# Side-chain changes in a minibinder for aspartyl-tRNA synthetase

The surface this binder covers is a patchwork of strands, loops and a short helical turn, with exposed hydrophobic side chains among polar and charged ones. It belongs to a target annotated as an aspartyl-tRNA synthetase from Alphaproteobacteria, possibly a single domain. All structures and effects described here come from prediction, not measurement.

Target sequence: MADRPAGSVARFLAQACAVFVWLAATVPEPASAQADAEQSESGGGGPSGLPLPRFASLRTEPVNLRTGPGVRYPIDWVYQRRTMPVEIVAEFDTWRRVRDPDGDEGWVHQSMLSGRRTAVVRGDAHAIRRAADEISPLVATVEPGVIVSVQRCPNAAEYCRVEIDDYQGWIRRDVLWGLLPGEAID

Starting binder: MKENSPYGTGKPKNEELIKSFLKELASIIEFELEKGISPEDLQKKIEKFVEDNKPELEEFKKRFKKVLEE

In silico complex, binder last:
């Protein structure tokens, strides 16, 4: 019986869980301690084994920003911008403390995050060009606040290759928020 | 955080809170299923989630029941 493709089954079960939440709310079990709620200190290195800090992006919308690492902690903010870059600065269990482009921090569940790299254009409108120089033909102009997908940032280079909609090209690294200083992305 | 931001909104109102709450739960469940959580452990996680958020879930249940009776 039923070897299932995990992705398809997970989507169906996830979409149906609103109904199950109602049914489960009528049969409480004895409450257990919330050990994950007791961690107040943010630190380096966590359960993922990945470096901190590191950039990630929002996988979906909406995304709750909570005051602590758990669903019991109040929601302080709700992100409505899928693909927005965030900097993961701490980890606890399945929760990640993130910093957003405005410098505000809070906790999100790791399932709301993607390893896909994106960046926000900062400052003024900037050119995306066919080649990594100032004189190459213009591909597009992007306004500040626009989110681009980061395809490649060569080591020590002044430009990154990015994509937005159907456009691909090179934009200056120094106008992007979503990259660690000196970070190479290949 | 600012009250208006291109990235989001402040503390949501009832309907938006329920939407964001259910999206988060669905995402957590999908993630755990993809990682191979056992049915018993999944049930425990859902029960804990419900208990931890019981006041909000009871409010949602009341609103949904009211909609169905109209």
């Amino acid at each position: 019986m039923a070897d299932r493709p995990a992705g398809s089954v997970a989507r169906f079960l996830a979409q149906a869980c609103a109904v199950f939440v109602w049914l489960a709310a009528t049969v409480p079990e004895p409450a257990s301690a919330q050990a994950d709620a007791e961690q107040s200190e943010s630190g380096g290195g966590g359960p993922s084994g990945l470096p901190l800090p590191r950039f990630a992006s929002l996988r979906t919308e909406p995304v709750n920003l909570r005051t602590g690492p758990g669903v019991r902690y109040p929601i302080d903010w709700v992100y409505q911008r899928r693909t927005m870059p965030v900097e993961i600065v701490a980890e606890f269990d399945t929760w990640r403390r993130v910093r957003d482009p405005d410098g505000d921090e809070g906790w999100v569940h790791q399932s709301m995050l993607s390893g896909r790299r994106t960046a926000v254009v900062r400052g003024d409108a900037h050119a995306i060009r066919r080649a990594a120089d100032e004189i190459s033909p213009l591909v597009a102009t992007v306004e500040p606040g626009v989110i681009v997908s980061v395809q490649r940032c060569p080591n020590a280079a002044e430009y990154c290759r990015v994509e937005i909609d159907d456009y691909q090209g090179w934009i200056r690294r120094d106008v992007l928020w979503g990259l660690l200083p000196g970070e190479a992305i290949d | 955080m600012k009250e208006n931001s291109p990235y989001g909104t402040g503390k949501p109102k009832n309907e938006e809170l329920i939407k964001s709450f259910l999206k988060e739960l669905a995402s957590i469940i999908e993630f755990e299923l993809e990682k191979g959580i056992s049915p018993e452990d999944l049930q425990k996680k859902i029960e804990k989630f419900v208990e931890d958020n019981k006041p909000e879930l009871e409010e949602f249940k009341k609103r949904f029941k009211k909609v169905l009776e109209e």

The 70-residue binder has an N-terminal loop and two helices. The loop runs along target W77 to Q80, helix 1 reaches from target T60 and P62 to H109 and S111, and helix 2 meets target V71 and R72. Each mutant is built on the current lead, initially the starting binder, and compared with it. Substitutions always refer to the binder.

## E34->V

E34, in helix 1, has no consistent target contact. Predicted binding is about the same with valine. The pose moves, but V34 finds no partner either, and the substitution is dropped.

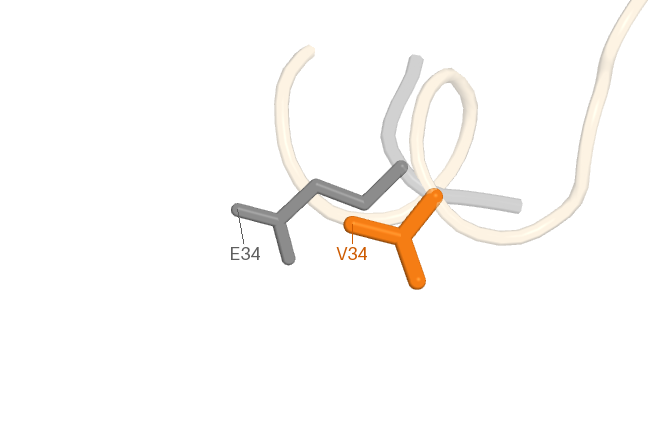
E34->V with the old binder superposed on the new pose, the old side chain gray and the new orange; target residues would be blue, but none is near enough. Each close-up shows one of several predicted models, with close polar atoms joined by dashes; the text counts only contacts that most of the models share.

## M1->I/A26->L

The binder's M1 rests against target L65, W77 and D104, while A26 in helix 1 makes no lasting contact. The pair comes out level in the prediction and is not kept. In a shifted pose, I1 only grazes target D76, L26 stays unengaged, and binder S5 leaves target W77. The methionine's contacts appear dispensable.

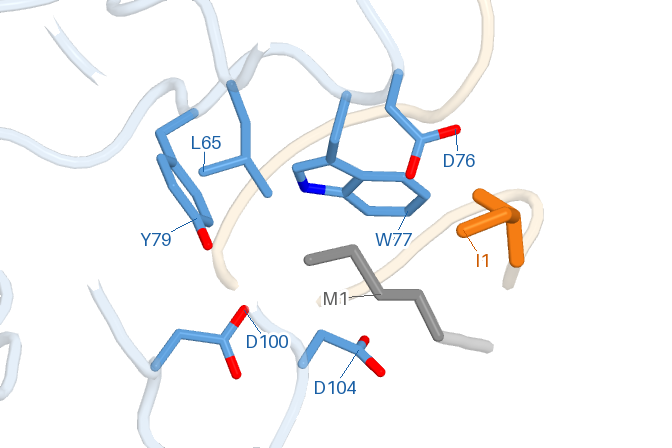
M1->I beside target L65, D76, W77 and D104.

## M1->N/E47->Y

The same methionine is replaced together with E47, a helix 2 residue with no regular partner. Predicted binding again holds steady, so the lead stays. The pose changes and neither new residue engages the target, further suggesting that position 1 contributes little.

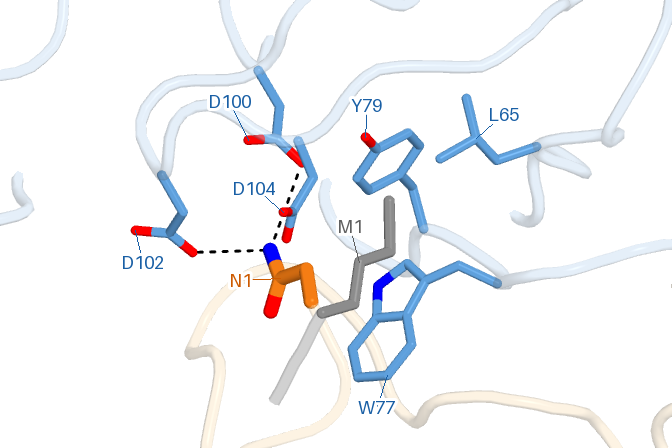
M1->N beside target L65, W77 and D104.

## Y7->W

Y7, in the binder's loop, lies against target M84, P101 and D102 and forms a backbone hydrogen bond with Q80. The mutant is a better predicted binder and becomes the current lead.

W7 keeps the Q80 bond and the packing with M84 and P101, extends to target Y79, R81, V120 and I147, and hydrogen-bonds to D102. The larger indole probably fills this mostly hydrophobic pocket more completely while still offering a polar group. That apparently outweighs binder M1 losing target W77 and D104.

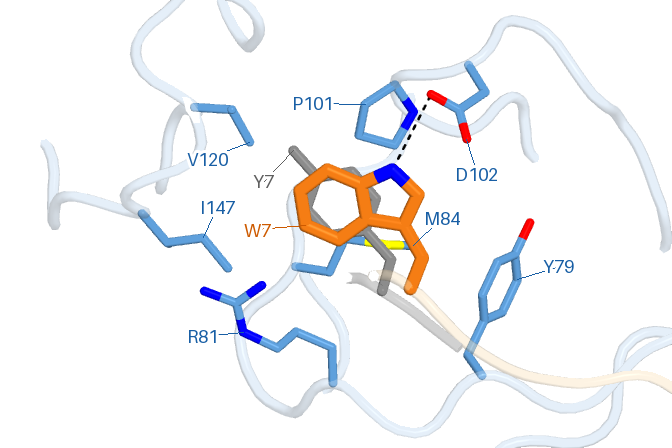
Y7->W, superposed on the new pose, among target Y79, R81, M84, P101, D102, V120 and I147.

## I28->V

I28, in helix 1, presses against target H109. With valine the design is expected to be a much weaker binder, and isoleucine stays. No reliable pose emerges. Since valine is just one carbon smaller, isoleucine's extra reach may be needed to seat the helix.

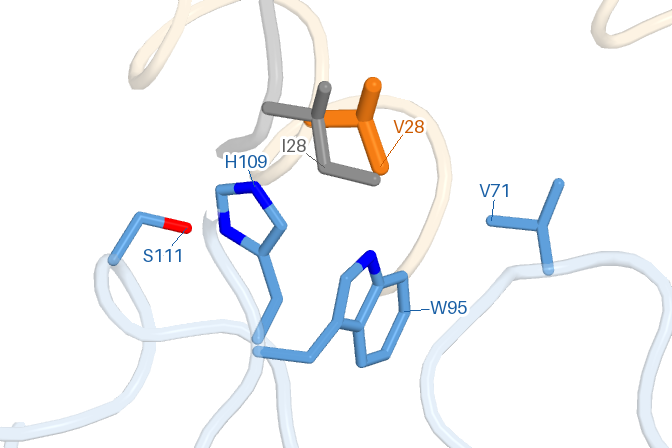
I28->V, placed on the earlier pose, near target V71, W95, H109 and S111.

## D52->F

D52, in helix 2, contacts target V71 and R72. Phenylalanine comes out behind in the prediction, leaving the lead unchanged. F52 meets the same residues in a shifted pose, and binder P12 gains target I75. Removing a negative charge beside an arginine could be a cost, but the contacts give no clear explanation.

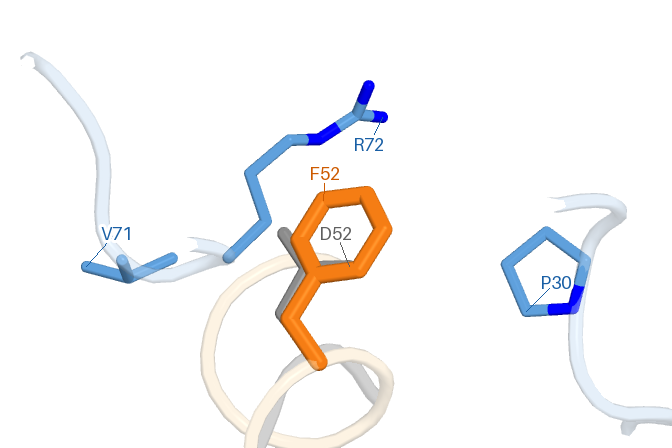
D52->F, superposed on the new pose, with target P30, V71 and R72.

## G10->A/E24->R

Loop residue G10 brushes target D76 and W77. E24, in helix 1, lies against target N64, hydrogen-bonds to it and forms a salt bridge with R66. Predicted binding is far weaker, and the mutant is discarded with no dependable pose. A positive charge facing R66 is a plausible cause, though alanine may also strain the loop.

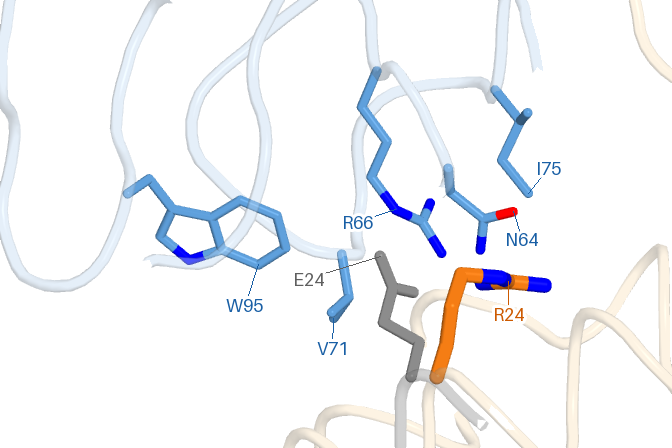
E24->R, placed on the earlier pose, near target N64, R66 and W95.

## P12->Y/E24->S

The binder's P12 sits on target V78, and E24 engages target N64 and R66. This mutant is a much poorer predicted binder and is set aside. Its placement is uncertain. Serine cannot form the salt bridge and tyrosine removes proline's backbone constraint, so either could be responsible.

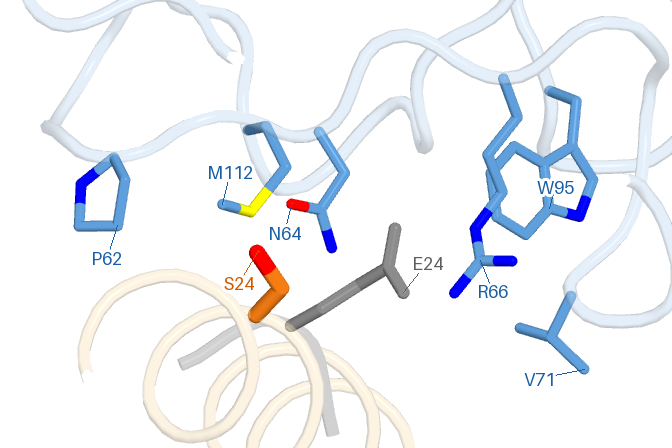
E24->S, placed on the earlier pose, near target P62, N64 and R66.

## N4->R

N4, in the loop, only skims target W77. Arginine makes no real difference to predicted binding and is not adopted. It skims W77 just as lightly, and a new backbone hydrogen bond between binder S27 and target S111 brings no evident benefit.

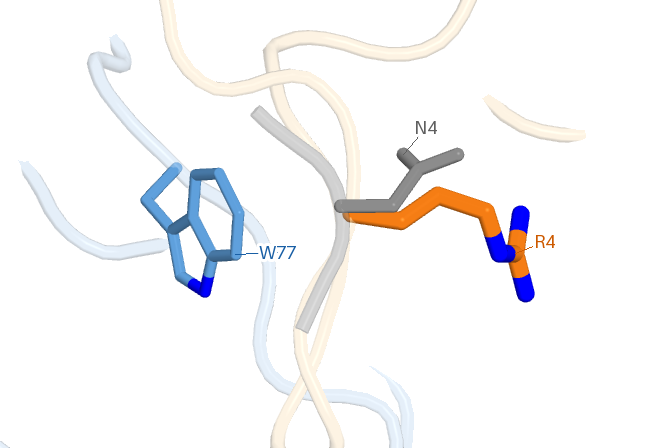
N4->R, superposed on the new pose, beside target W77.

## K13->S/D52->F

Loop residue K13 has no stable contact, while D52 lies against target V71 and R72. Together the substitutions are expected to help, and both enter the current lead.

The pose shifts: S13 remains unengaged, F52 only grazes target R72, and binder F31 loses target H109. These contacts do not explain the gain. D52->F alone was predicted to hurt, so K13->S makes the difference in this background, perhaps through the loop's shape. Its effect without F52 is unknown.

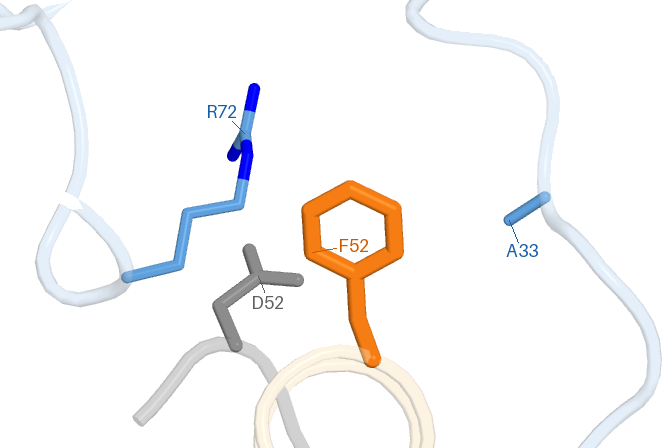
D52->F, superposed on the new pose, with target A33 and R72.

## E24->D/I28->H

E24 pairs with target N64 and R66, and I28 now both contacts target H109 and makes a backbone hydrogen bond to S111. The mutant falls far behind in the prediction and is dropped, with no trustworthy pose. Aspartate keeps the charge but may be too short, while histidine changes both shape and polarity at a sensitive position. Their effects cannot be separated.

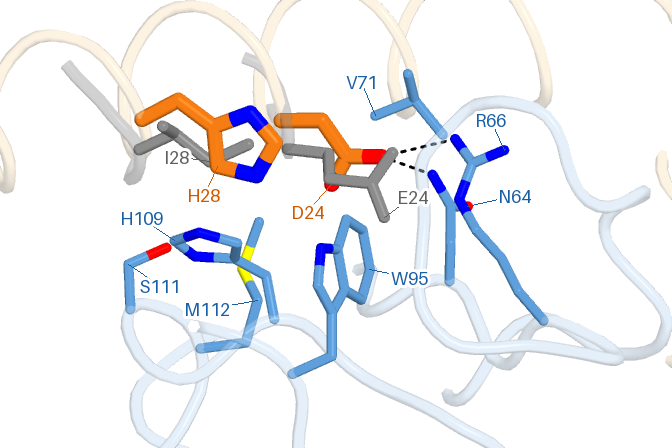
E24->D/I28->H with target N64, R66, W95, H109 and S111.

## V50->I

V50, in helix 2, lightly touches target L23. Predicted binding is essentially unchanged, so valine stays. I50 settles against target A24, a small hydrophobic contact that seems to add little.

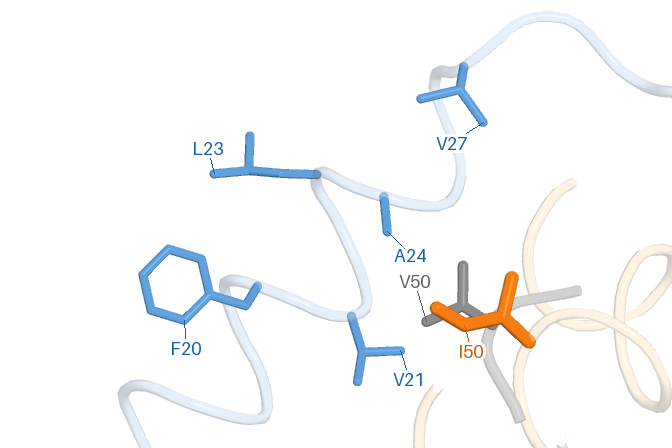
V50->I near target F20, L23, A24 and V27.

## N4->H/F31->Y

N4 brushes target W77, and F31 in helix 1 rests on target Q110 and S111. The pair ties with the lead in the prediction and is not retained. Both new residues keep the same partners, and binder E56 gains target V71. There seems to be room for tyrosine's hydroxyl but little use for it.

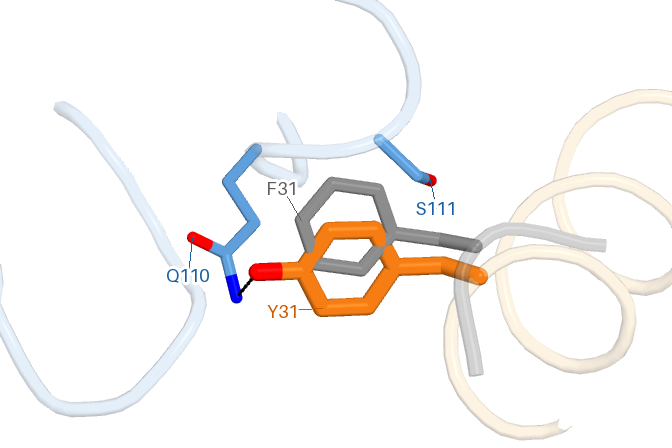
F31->Y against target Q110 and S111.

## G8->N

Loop residue G8 passes lightly over target W77, V78, Y79 and Q80. Asparagine is expected to hurt, and glycine is kept.

N8 packs against target W77, while binder S5 trades W77 for a hydrogen bond to target D102. The backbone hydrogen bonds from binder W7 to target Q80 and from binder T9 to target V78 disappear. Glycine probably allows the close approach or backbone shape that this pairing needs.

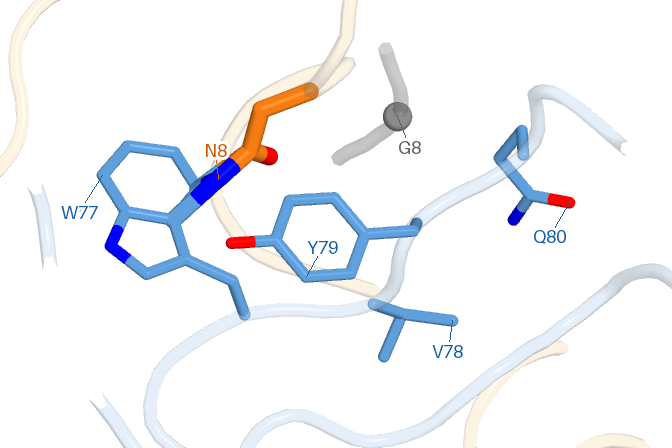
G8->N alongside target W77, V78, Y79 and Q80.

## P55->E

P55, in helix 2, has no persistent target partner. The mutant is an equivalent predicted binder, and the lead stands. E55 is also unengaged. A shift in pose brings binder L25 to target F20, binder F64 to target L13, and binder N53 to the backbone of target R72, without apparent net gain.

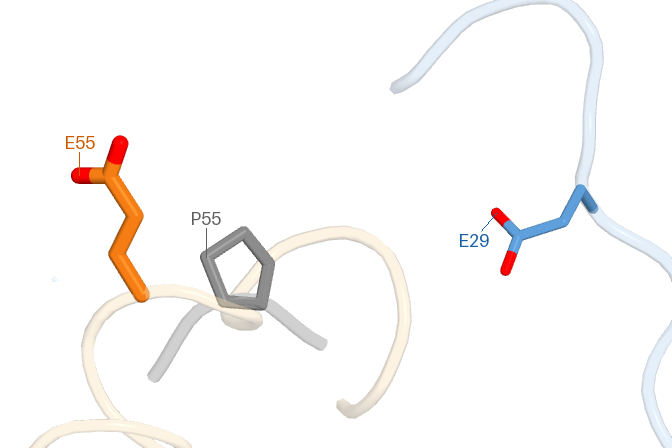
P55->E near target E29.

## F21->L

F21, in helix 1, makes only glancing contact with target N64, R66 and V71. Predicted binding is stronger with leucine, and this mutant becomes the current lead.

L21 packs against target I75 in an adjusted pose. Binder K2 gains a salt bridge with target D102, and binder F31 picks up target T94 and regains H109. The smaller, more flexible side chain may let the helix settle more snugly.

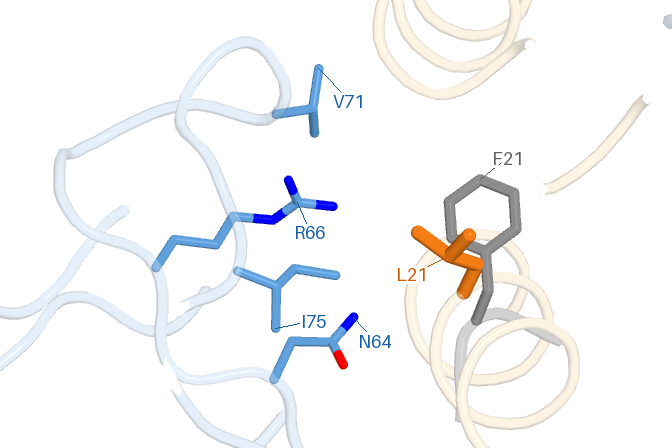
F21->L among target N64, R66, V71 and I75.

## I29->V

I29, in helix 1, just reaches target V19. Shortening it has no appreciable effect on predicted binding, and isoleucine remains. The pose moves and V29 loses that faint contact, which was probably peripheral.

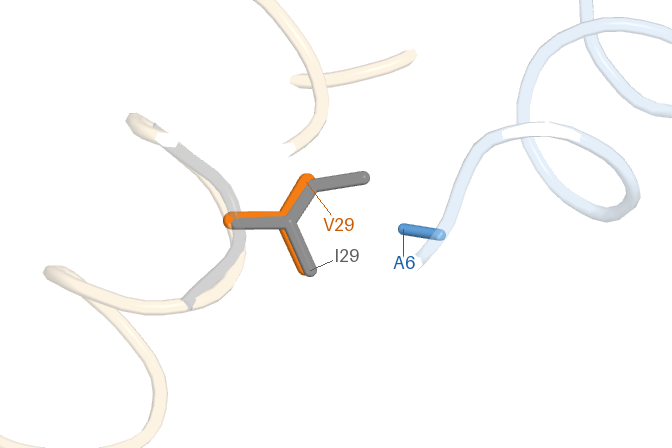
I29->V, superposed on the new pose, near target A6.

## V67->E

V67, near the end of helix 2, makes no sustained contact. Glutamate leaves predicted binding where it was and is not carried forward. It has no steady partner either, which likely explains why the charge is tolerated.

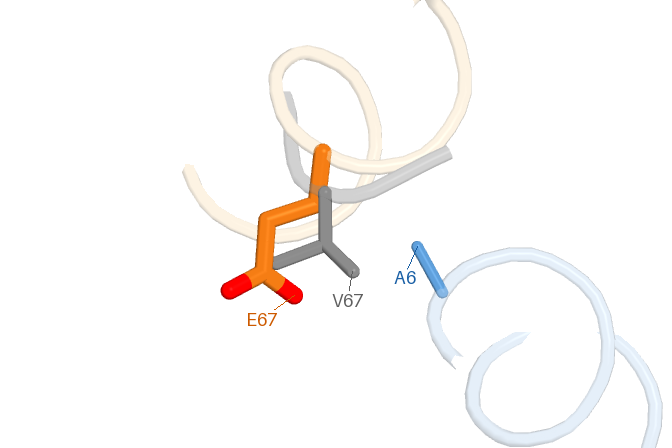
V67->E, superposed on the new pose, near target A6.

## The resulting design

The best design overall carries Y7->W/K13->S/F21->L/D52->F. It is expected to be a much stronger binder than the start, and its interface is modelled with confidence.

Final binder: MKENSPWGTGKPSNEELIKSLLKELASIIEFELEKGISPEDLQKKIEKFVEFNKPELEEFKKRFKKVLEE

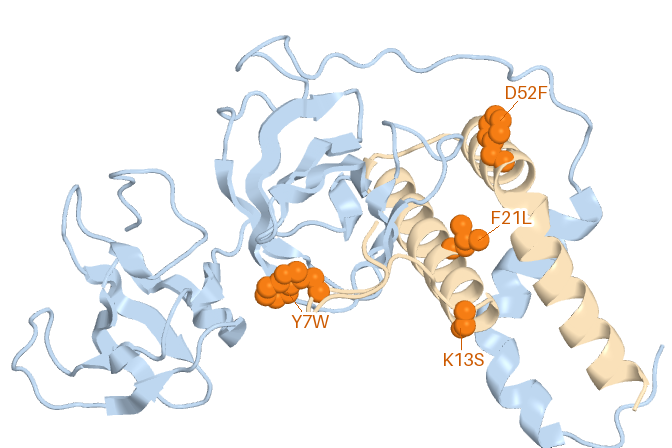
The whole final complex, with the target pale blue, the binder pale orange and side chains that differ from the start as orange spheres.

## What this target wants

In the binder's loop, the predictions favor tryptophan at position 7, filling the pocket formed by target Y79, M84, P101, V120 and I147. They also favor glycine at 8, with the neighboring backbone paired to target V78 and Q80.

In helix 1, they favor leucine at 21 against target I75 and isoleucine at 28 against target H109. Glutamate at 24, facing target N64 and R66, is the safest choice: every mutant replacing it is predicted to be far weaker, although each carries another substitution. Position 31 accepts phenylalanine or tyrosine. Binder S20, K23 and S27 supply hydrogen bonds to target N64, T60 and S111 respectively, but are untested.

In helix 2, F52 ends up against target V71 and R72, yet is favored only in combination with S13. The substitutions tried at binder positions 1, 4, 26, 29, 34, 47, 50, 55 and 67 change little. The predictions argue against shortening I28, adding a side chain at G8, or giving up the loop's backbone hydrogen bonds for extra side-chain contact.